User: The target is UPF0301 protein CMJ70_06940 from Planctomycetota: MDSLRGQFLVASPHLPDPHFSRSVVFMLQHEPAGAVGVVLNRPTDNTIEDLWKHVSDESCSVTGSVHAGGPVAGPLMALHTNPDLSEREILPGVFVATDRDTLTQLIQGEESEFRLFSGYAGWSAGQLEEELRVGGWLTAPGASSLVFSDCEQLWKRVLDSIGIDLLSTVVDKVDIPQDPSLN

The starting minibinder, our first template, is: SERRFRKGDPDVRRAFPLFIELLVKHVPGFDADKARKLSAWVDALLDELDFELAVSVYPDEDSPAGALAIRFRLRIRGPDGEIRRFTIRLPLN

Folding the sequences together gives this model.
Amino acid sequence: MDSLRGQFLVASPHLPDPHFSRSVVFMLQHEPAGAVGVVLNRPTDNTIEDLWKHVSDESCSVTGSVHAGGPVAGPLMALHTNPDLSEREILPGVFVATDRDTLTQLIQGEESEFRLFSGYAGWSAGQLEEELRVGGWLTAPGASSLVFSDCEQLWKRVLDSIGIDLLSTVVDKVDIPQDPSLN
Amino acid sequence: SERRFRKGDPDVRRAFPLFIELLVKHVPGFDADKARKLSAWVDALLDELDFELAVSVYPDEDSPAGALAIRFRLRIRGPDGEIRRFTIRLPLN
């Protein structure tokens, strides 16, 4: 019933689909009809500079890779932090943009943090819910600091946050240890 | 006595389900949804984490004679190198 929009899906080590092995997916949309997200931690060999030369005749000073957002082809998307260029806010301070003028301003500007994605992950009606039911994914709250973080270790960082948060909640609710020497 | 488990130990797959079962039974607010999430985290990470789980069973001094308690001590090293330690004591029944 509750939407997973703005949350992370974290691939189980046993998830059989190689497209999503050890992936962290940021959910953009989750409705009864289906879901859409982007894989955060699959940078490609394609640079933003090369892409920009191909589409615009102009150079840019932005470094970094285009990310593979998922196996489904689609228009380029950006996740970014600039509220003046917002198209759609997913979390506080995290926006998604697909409009060409907005993408141009992100690529040519020097003040915005953004990540560029080619392709996306899609689920048909009921599909994500079944994958969750069989344990293919864990969920975690989205966080801007993780969306734009370094991709190496992202999977482990998000997984650890799930378990540590649950265990910390448990420790706050259990009795004080009976023998301090055993702590 | 204390039993210790590290990643790759097959007996850890018996120790964590017991731990989660006792959390559901004895910790207020630890519902079935939290149990499913903790189980999934453990299943996802048993082969990936640098961890140690120590389990002790001892007489529960706060309960009638013959009652037992269990202590779980969990040490986890995260990808940032930070070590977290949890000590959780529960009735065994």

Advisor: Every structure and outcome here is computed, and none is measured.

User: Binder Trp41, in helix 2, rests against the target's Leu159, Gly163 and Leu167. Report the expected binding outcome of Trp41 to Asn.

Advisor: Binding is likely much impaired relative to the template. The mutant has no reliable predicted placement, plausibly because small, polar Asn cannot cover this nonpolar stretch of target helix.

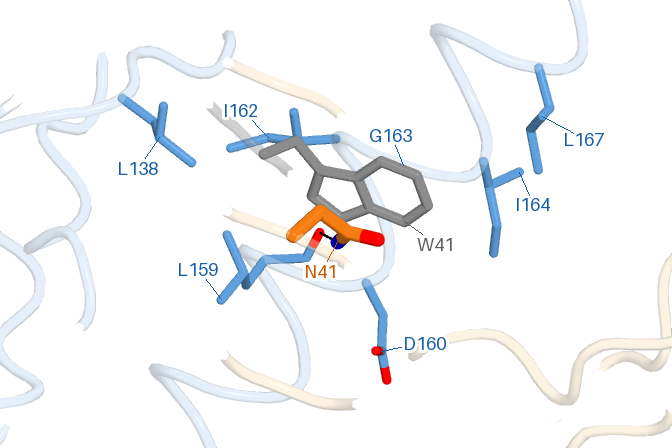
Trp41 to Asn near target Leu159, Gly163 and Leu167, with the old side chain gray, the new one orange and target residues blue. These views use one predicted model apiece and draw its polar contacts as dashes; the description keeps to bonds found in a majority of the models.

User: Binder Arg73, in strand 3, grazes target Leu182. How does Arg73 to Trp compare with the template in affinity?

Advisor: It is predicted to match closely, so the template stays. Trp only brushes target Asp175, suggesting that the position is too peripheral for a large ring to help.

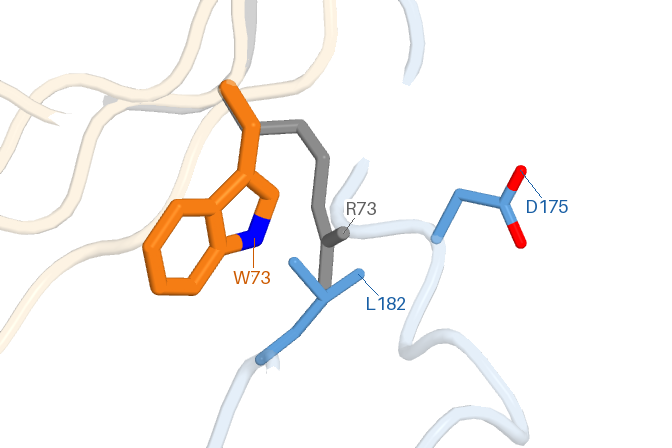
Arg73 to Trp near target Asp175 and Leu182, with the old binder overlaid on the new pose.

User: Binder Ala40, in helix 2, sits against target Leu138. Is the Ala40 to Lys mutant worse at binding?

Advisor: Yes, it is predicted to be far worse, with no dependable bound arrangement. A long, charged side chain probably fits poorly where a methyl group meets leucine.

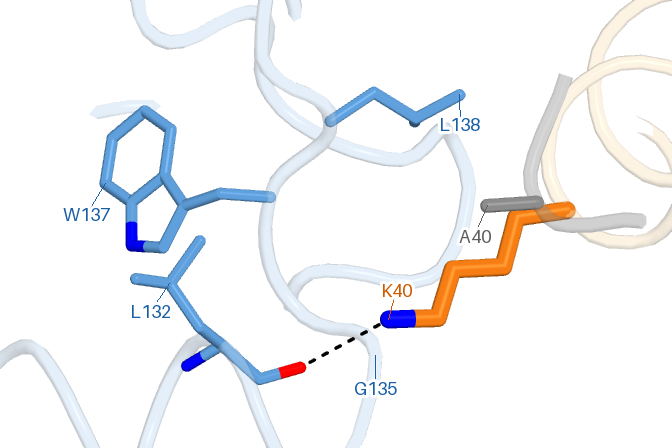
Ala40 to Lys beside target Leu132, Trp137 and Leu138.

User: Return to binder Trp41, over target Leu159, Gly163 and Leu167. Report the expected outcome of Trp41 to Thr.

Advisor: Binding is expected to be far weaker, and the complex becomes uncertain. Like Asn, Thr presumably offers too little surface to replace the indole ring.

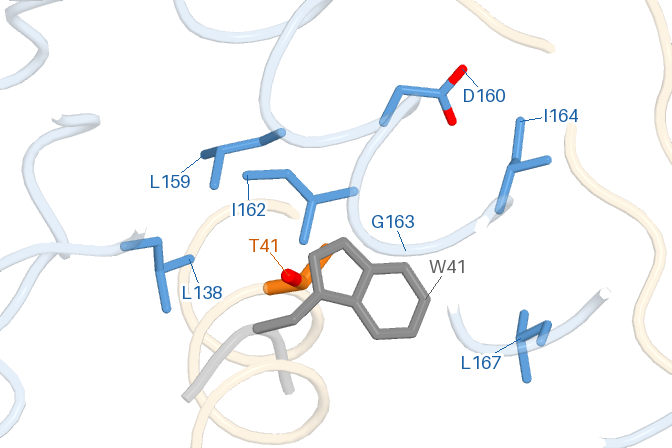
Trp41 to Thr facing target Leu159, Gly163 and Leu167.

User: Binder Glu48, in helix 2, forms a salt bridge with target Arg22. Binder Phe86, in strand 4, covers target Ile164, Leu167, Ser168 and Val171. How does Glu48 to Asp with Phe86 to Asn compare?

Advisor: Its predicted affinity falls far short, and no trustworthy placement emerges. A shorter acid may miss Arg22, while Asn gives up hydrophobic surface; either could be responsible.

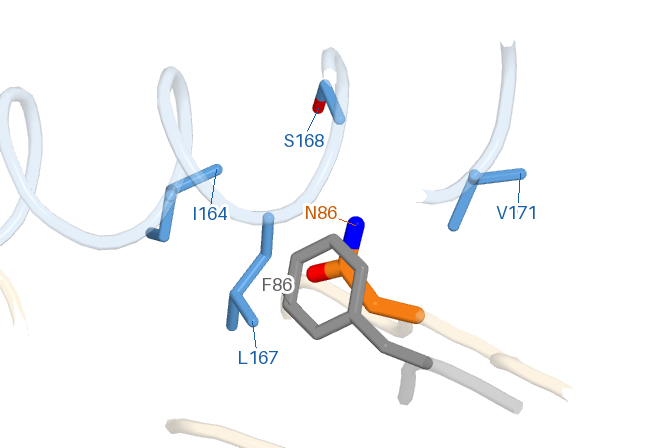
Phe86 to Asn beside target Ile164, Leu167 and Val171.

User: Binder Leu45, in helix 2, contacts target Leu159, and binder Gly78, in strand 3, skims target Asp160. Is Leu45 to Phe with Gly78 to Asn worse?

Advisor: No, modelled binding is about equivalent, and the template stays. Phe45 has no consistent partner and Asn78 still skims Asp160. Binder Lys37 settles against target Leu166, perhaps offsetting the lost contact.

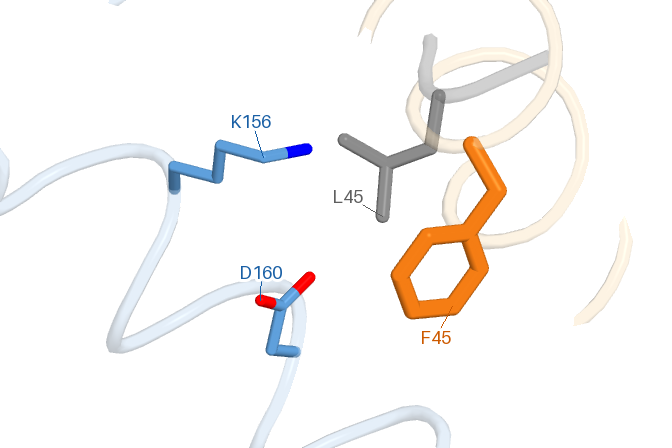
Leu45 to Phe near target Lys156 and Asp160, with the old binder overlaid on the new pose.

User: Report the expected outcome of binder Trp41 to Lys, again replacing the ring over target Leu159, Gly163 and Leu167.

Advisor: Binding is likely severely impaired, with no clear docking position. Lys is long but narrow and charged, so these mutants together suggest a need for broad, nonpolar surface.

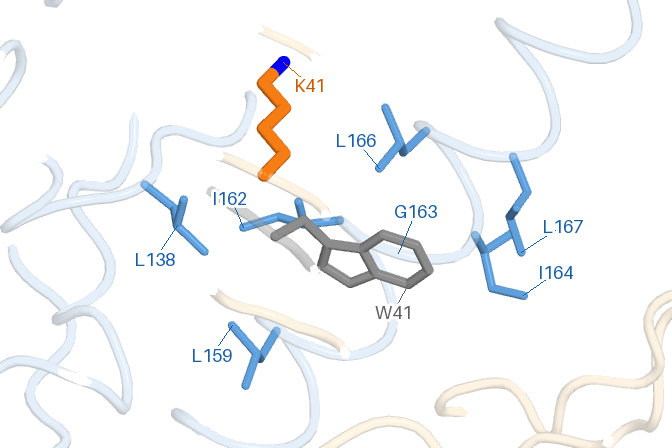
Trp41 to Lys facing target Leu159, Gly163 and Leu167.

User: In helix 2, binder Lys34 leans on target Leu166, and binder Glu48 pairs with target Arg22. How does Lys34 to Trp with Glu48 to Lys compare?

Advisor: It falls far below the template in predicted affinity. Its contacts are unresolved; repulsion between Lys48 and Arg22 is plausible, though Trp34 may contribute.

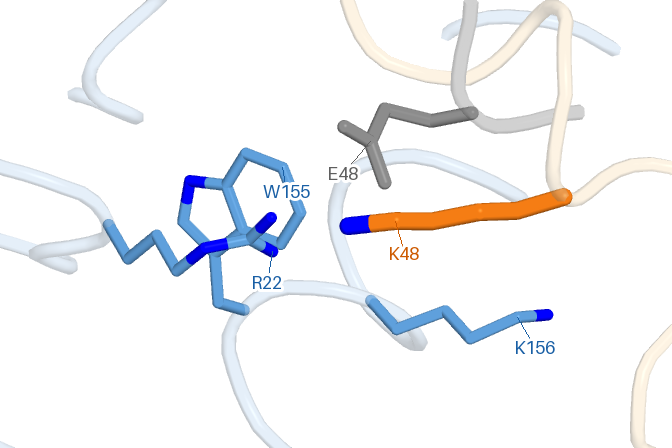
Glu48 to Lys near target Arg22, Trp155 and Lys156.

User: Also in helix 2, binder Lys37 brushes target Thr139 and Leu166, while binder Leu38 meets target Leu167. Is Lys37 to His with Leu38 to Tyr worse?

Advisor: Yes, computed binding is much worse, without a reliable complex. The larger Tyr might crowd the target helix, but neither swap is tested alone.

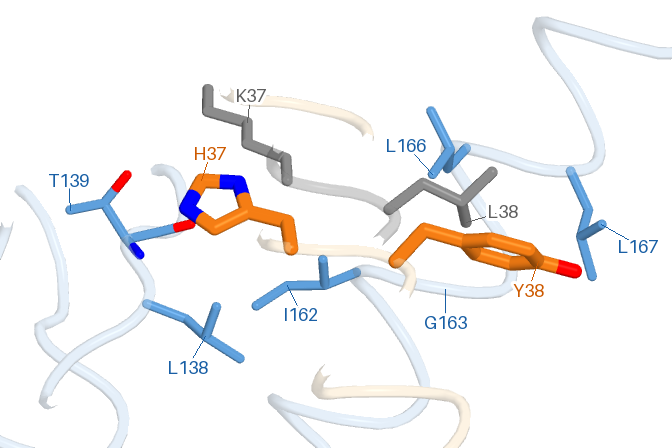
Lys37 to His and Leu38 to Tyr near target Thr139, Leu166 and Leu167.

User: Binder Asp43, in helix 2, lightly touches target His14, as binder Arg73 does target Leu182. Report the expected outcome of Asp43 to His with Arg73 to Ile.

Advisor: Binding is likely greatly impaired, and the placement is uncertain. Such faint original contacts do not explain so large a loss.

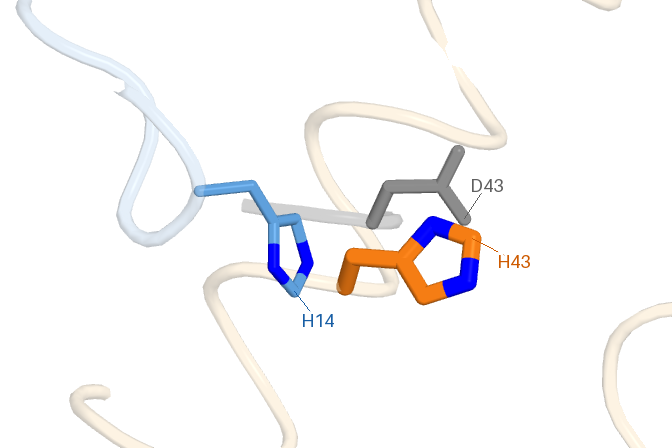
Asp43 to His beside target His14.

User: Binder Lys37 makes only glancing contact with target Thr139 and Leu166. How does Lys37 to Gln compare?

Advisor: It is predicted to outperform the template and replaces it. Gln37 hydrogen-bonds to the backbone of Thr139, so its neutral amide seems better suited to this target strand than the charged amine.

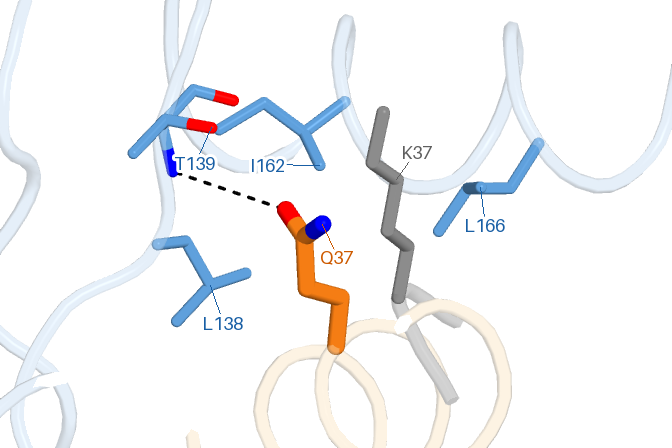
Lys37 to Gln near target Leu138, Thr139 and Leu166.

User: In this template, binder Asp43 touches and hydrogen-bonds to target His14, while binder Arg85, in strand 4, has no lasting target contact. Is Asp43 to Thr with Arg85 to Tyr worse?

Advisor: Yes, predicted binding is worse. Tyr85 reaches target Pro177 and Pro180, but Thr43 merely grazes target Pro13 and His14, and binder Pro79 leaves target Arg157. The lost hydrogen bond may outweigh the added packing.

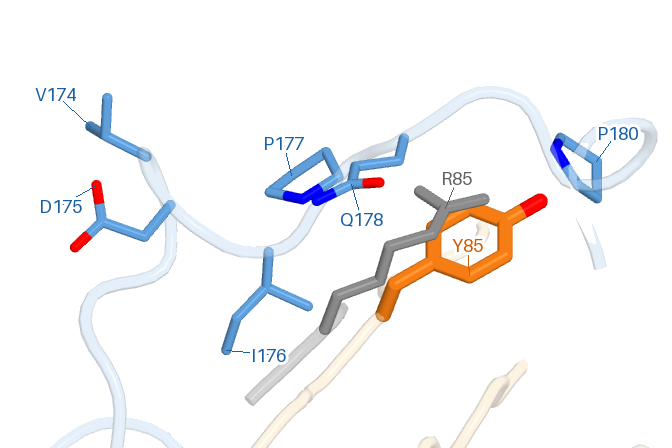
Arg85 to Tyr near target Pro177 and Pro180.

User: Binder Trp41 now covers target Leu159, Asp160, Gly163 and Leu167, hydrogen-bonding to Asp160 and the Leu159 backbone. Binder Pro79, in a loop, meets target Arg157 and Asp160. Report the expected outcome of Trp41 to Phe with Pro79 to Ser.

Advisor: Binding is likely comparable, so neither swap is kept. Phe41 retains contact with Asp160 and Gly163, and Ser79 hydrogen-bonds to Asp160 through backbone and side chain. Binder Asp43 gains target Pro13, and binder Glu48 a salt bridge to target Lys156. These gains may compensate for the smaller ring.

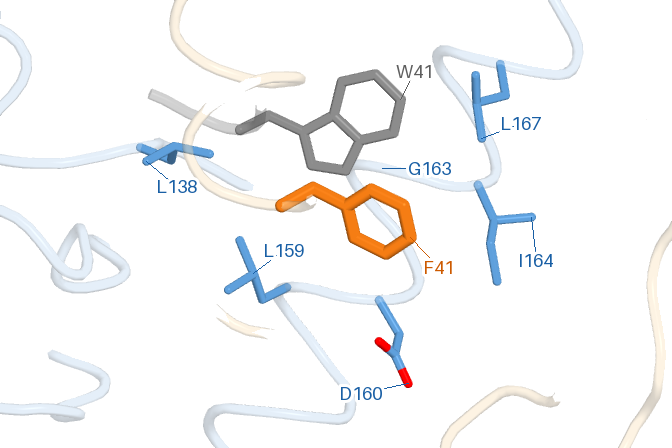
Trp41 to Phe near target Leu159, Asp160 and Gly163.

User: Binder Glu48 pairs with target Arg22, and binder Leu49, in a loop, skims target Asp160. How does Glu48 to Lys with Leu49 to Phe compare?

Advisor: Its modelled affinity falls far short. Phe49 presses against Asp160, but Lys48 puts positive charge beside Arg22. Repulsion replacing a salt bridge is the likely cause, although that swap is not isolated.

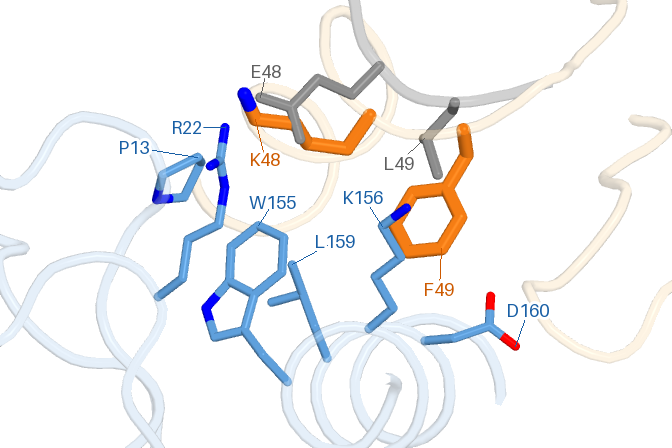
Glu48 to Lys and Leu49 to Phe near target Arg22 and Asp160, with the old binder overlaid on the new pose.

User: In helix 2, binder Ala40 meets target Leu138, and binder Ala44 meets target Pro13 and Trp155. Is Ala40 to Gly with Ala44 to Tyr worse?

Advisor: No, it is predicted to bind far better and becomes the template. The binder shifts, with Tyr44 lying against target Trp155, Lys156 and Leu159 and hydrogen-bonding to the Lys156 backbone. Gly40 just brushes Pro13 and Leu138.

Binder Asp43 gains contact with Pro13, binder Asp47 hydrogen-bonds to target His14, and binder Glu48 pairs with Lys156. Binder Trp41 and Pro79 lose packing against target Leu159 and Arg157, respectively. Tyr probably fills unused space and Gly may permit the shift, but the credit belongs to the pair.

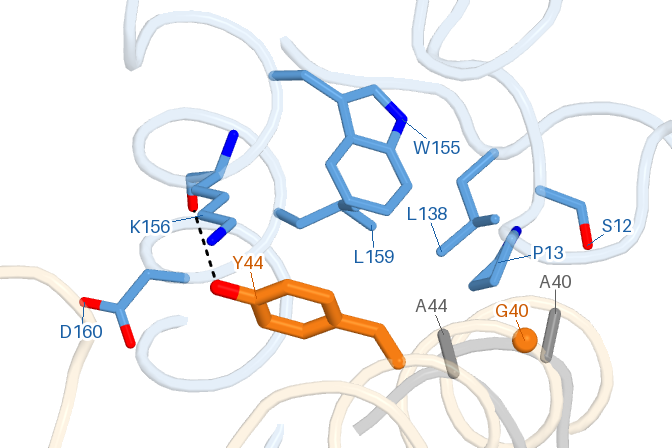
Ala40 to Gly and Ala44 to Tyr near target Leu138, Trp155, Lys156 and Leu159.

User: Binder Gly40 grazes target Pro13 and Leu138, and binder Phe86 rests on target Ile164 and Leu167. Report the expected outcome of Gly40 to Ala with Phe86 to Ile.

Advisor: Binding is likely impaired. Ala40 regains Leu138, while Ile86 meets target Leu167 and Val171 but leaves Ile164. Among other rearrangements, binder Asp80 pairs with target Arg157, and binder Trp41 loses its hydrogen bond to the target's Leu159 backbone. The losses may outweigh the gains, with either swap responsible.

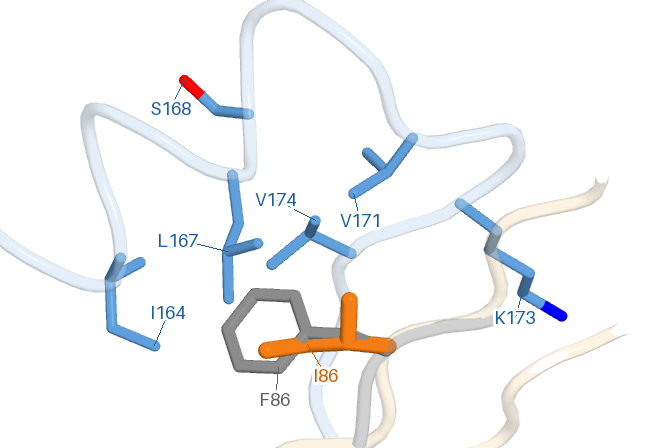
Phe86 to Ile near target Ile164, Leu167 and Val171.

User: Binder Gly78 hardly reaches target Asp160, and binder Pro79 lies against target Lys156 and Asp160. How does Gly78 to Leu with Pro79 to Ser compare?

Advisor: It outperforms the template in predicted affinity, and both swaps are kept. Leu78 nestles against target Asp160 and Ile164. Ser79 keeps the Lys156 contact and hydrogen-bonds to Asp160 through backbone and side chain, which proline cannot do. Both changes plausibly help.

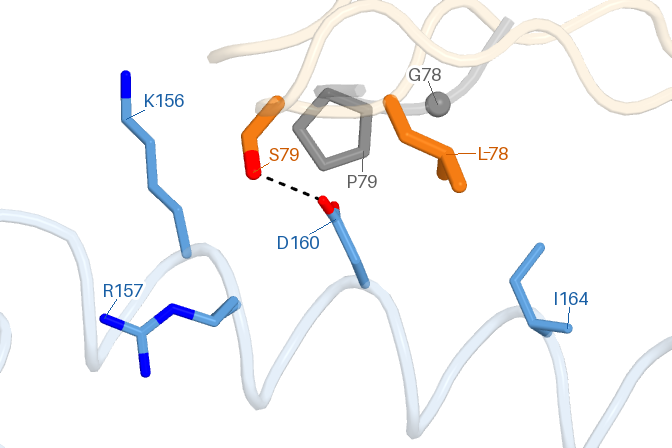
Gly78 to Leu and Pro79 to Ser near target Lys156, Asp160 and Ile164.

User: Which design is best overall?

Advisor: The mutant carrying Lys37 to Gln, Ala40 to Gly, Ala44 to Tyr, Gly78 to Leu and Pro79 to Ser is predicted to bind far better than the start, with a confidently modelled interface.

Its sequence is: SERRFRKGDPDVRRAFPLFIELLVKHVPGFDADKARQLSGWVDYLLDELDFELAVSVYPDEDSPAGALAIRFRLRIRLSDGEIRRFTIRLPLN

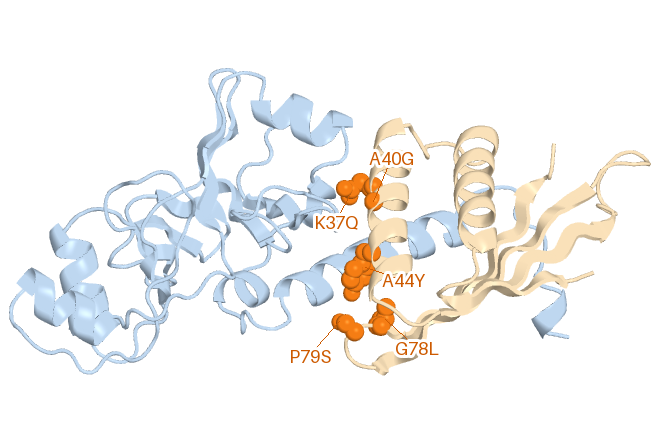
The final complex, with the target pale blue, the binder pale orange and side chains that differ from the start as orange spheres.

User: What does this target want from a binder?

Advisor: The predictions favor aromatic and nonpolar cover along the target's helical stretch from Trp155 to Val171. Binder Trp41, Tyr44, Leu78 and Phe86 supply it, supported by Phe19, Leu23, Phe30, Leu38 and Ile88.

Around that core, they favor matched polar partners on the binder: an amide at 37 for the target's Thr139 backbone, Asp at 43 and 47 beside target His14, Glu at 48 for target Arg22 and Lys156, and Ser at 79 for target Asp160. Position 40 does best kept tiny.

They disfavor small polar residues or Lys at binder position 41, and Lys at 40. On evidence from paired swaps only, they also disfavor positive charge at 48 and losing the ring at 86.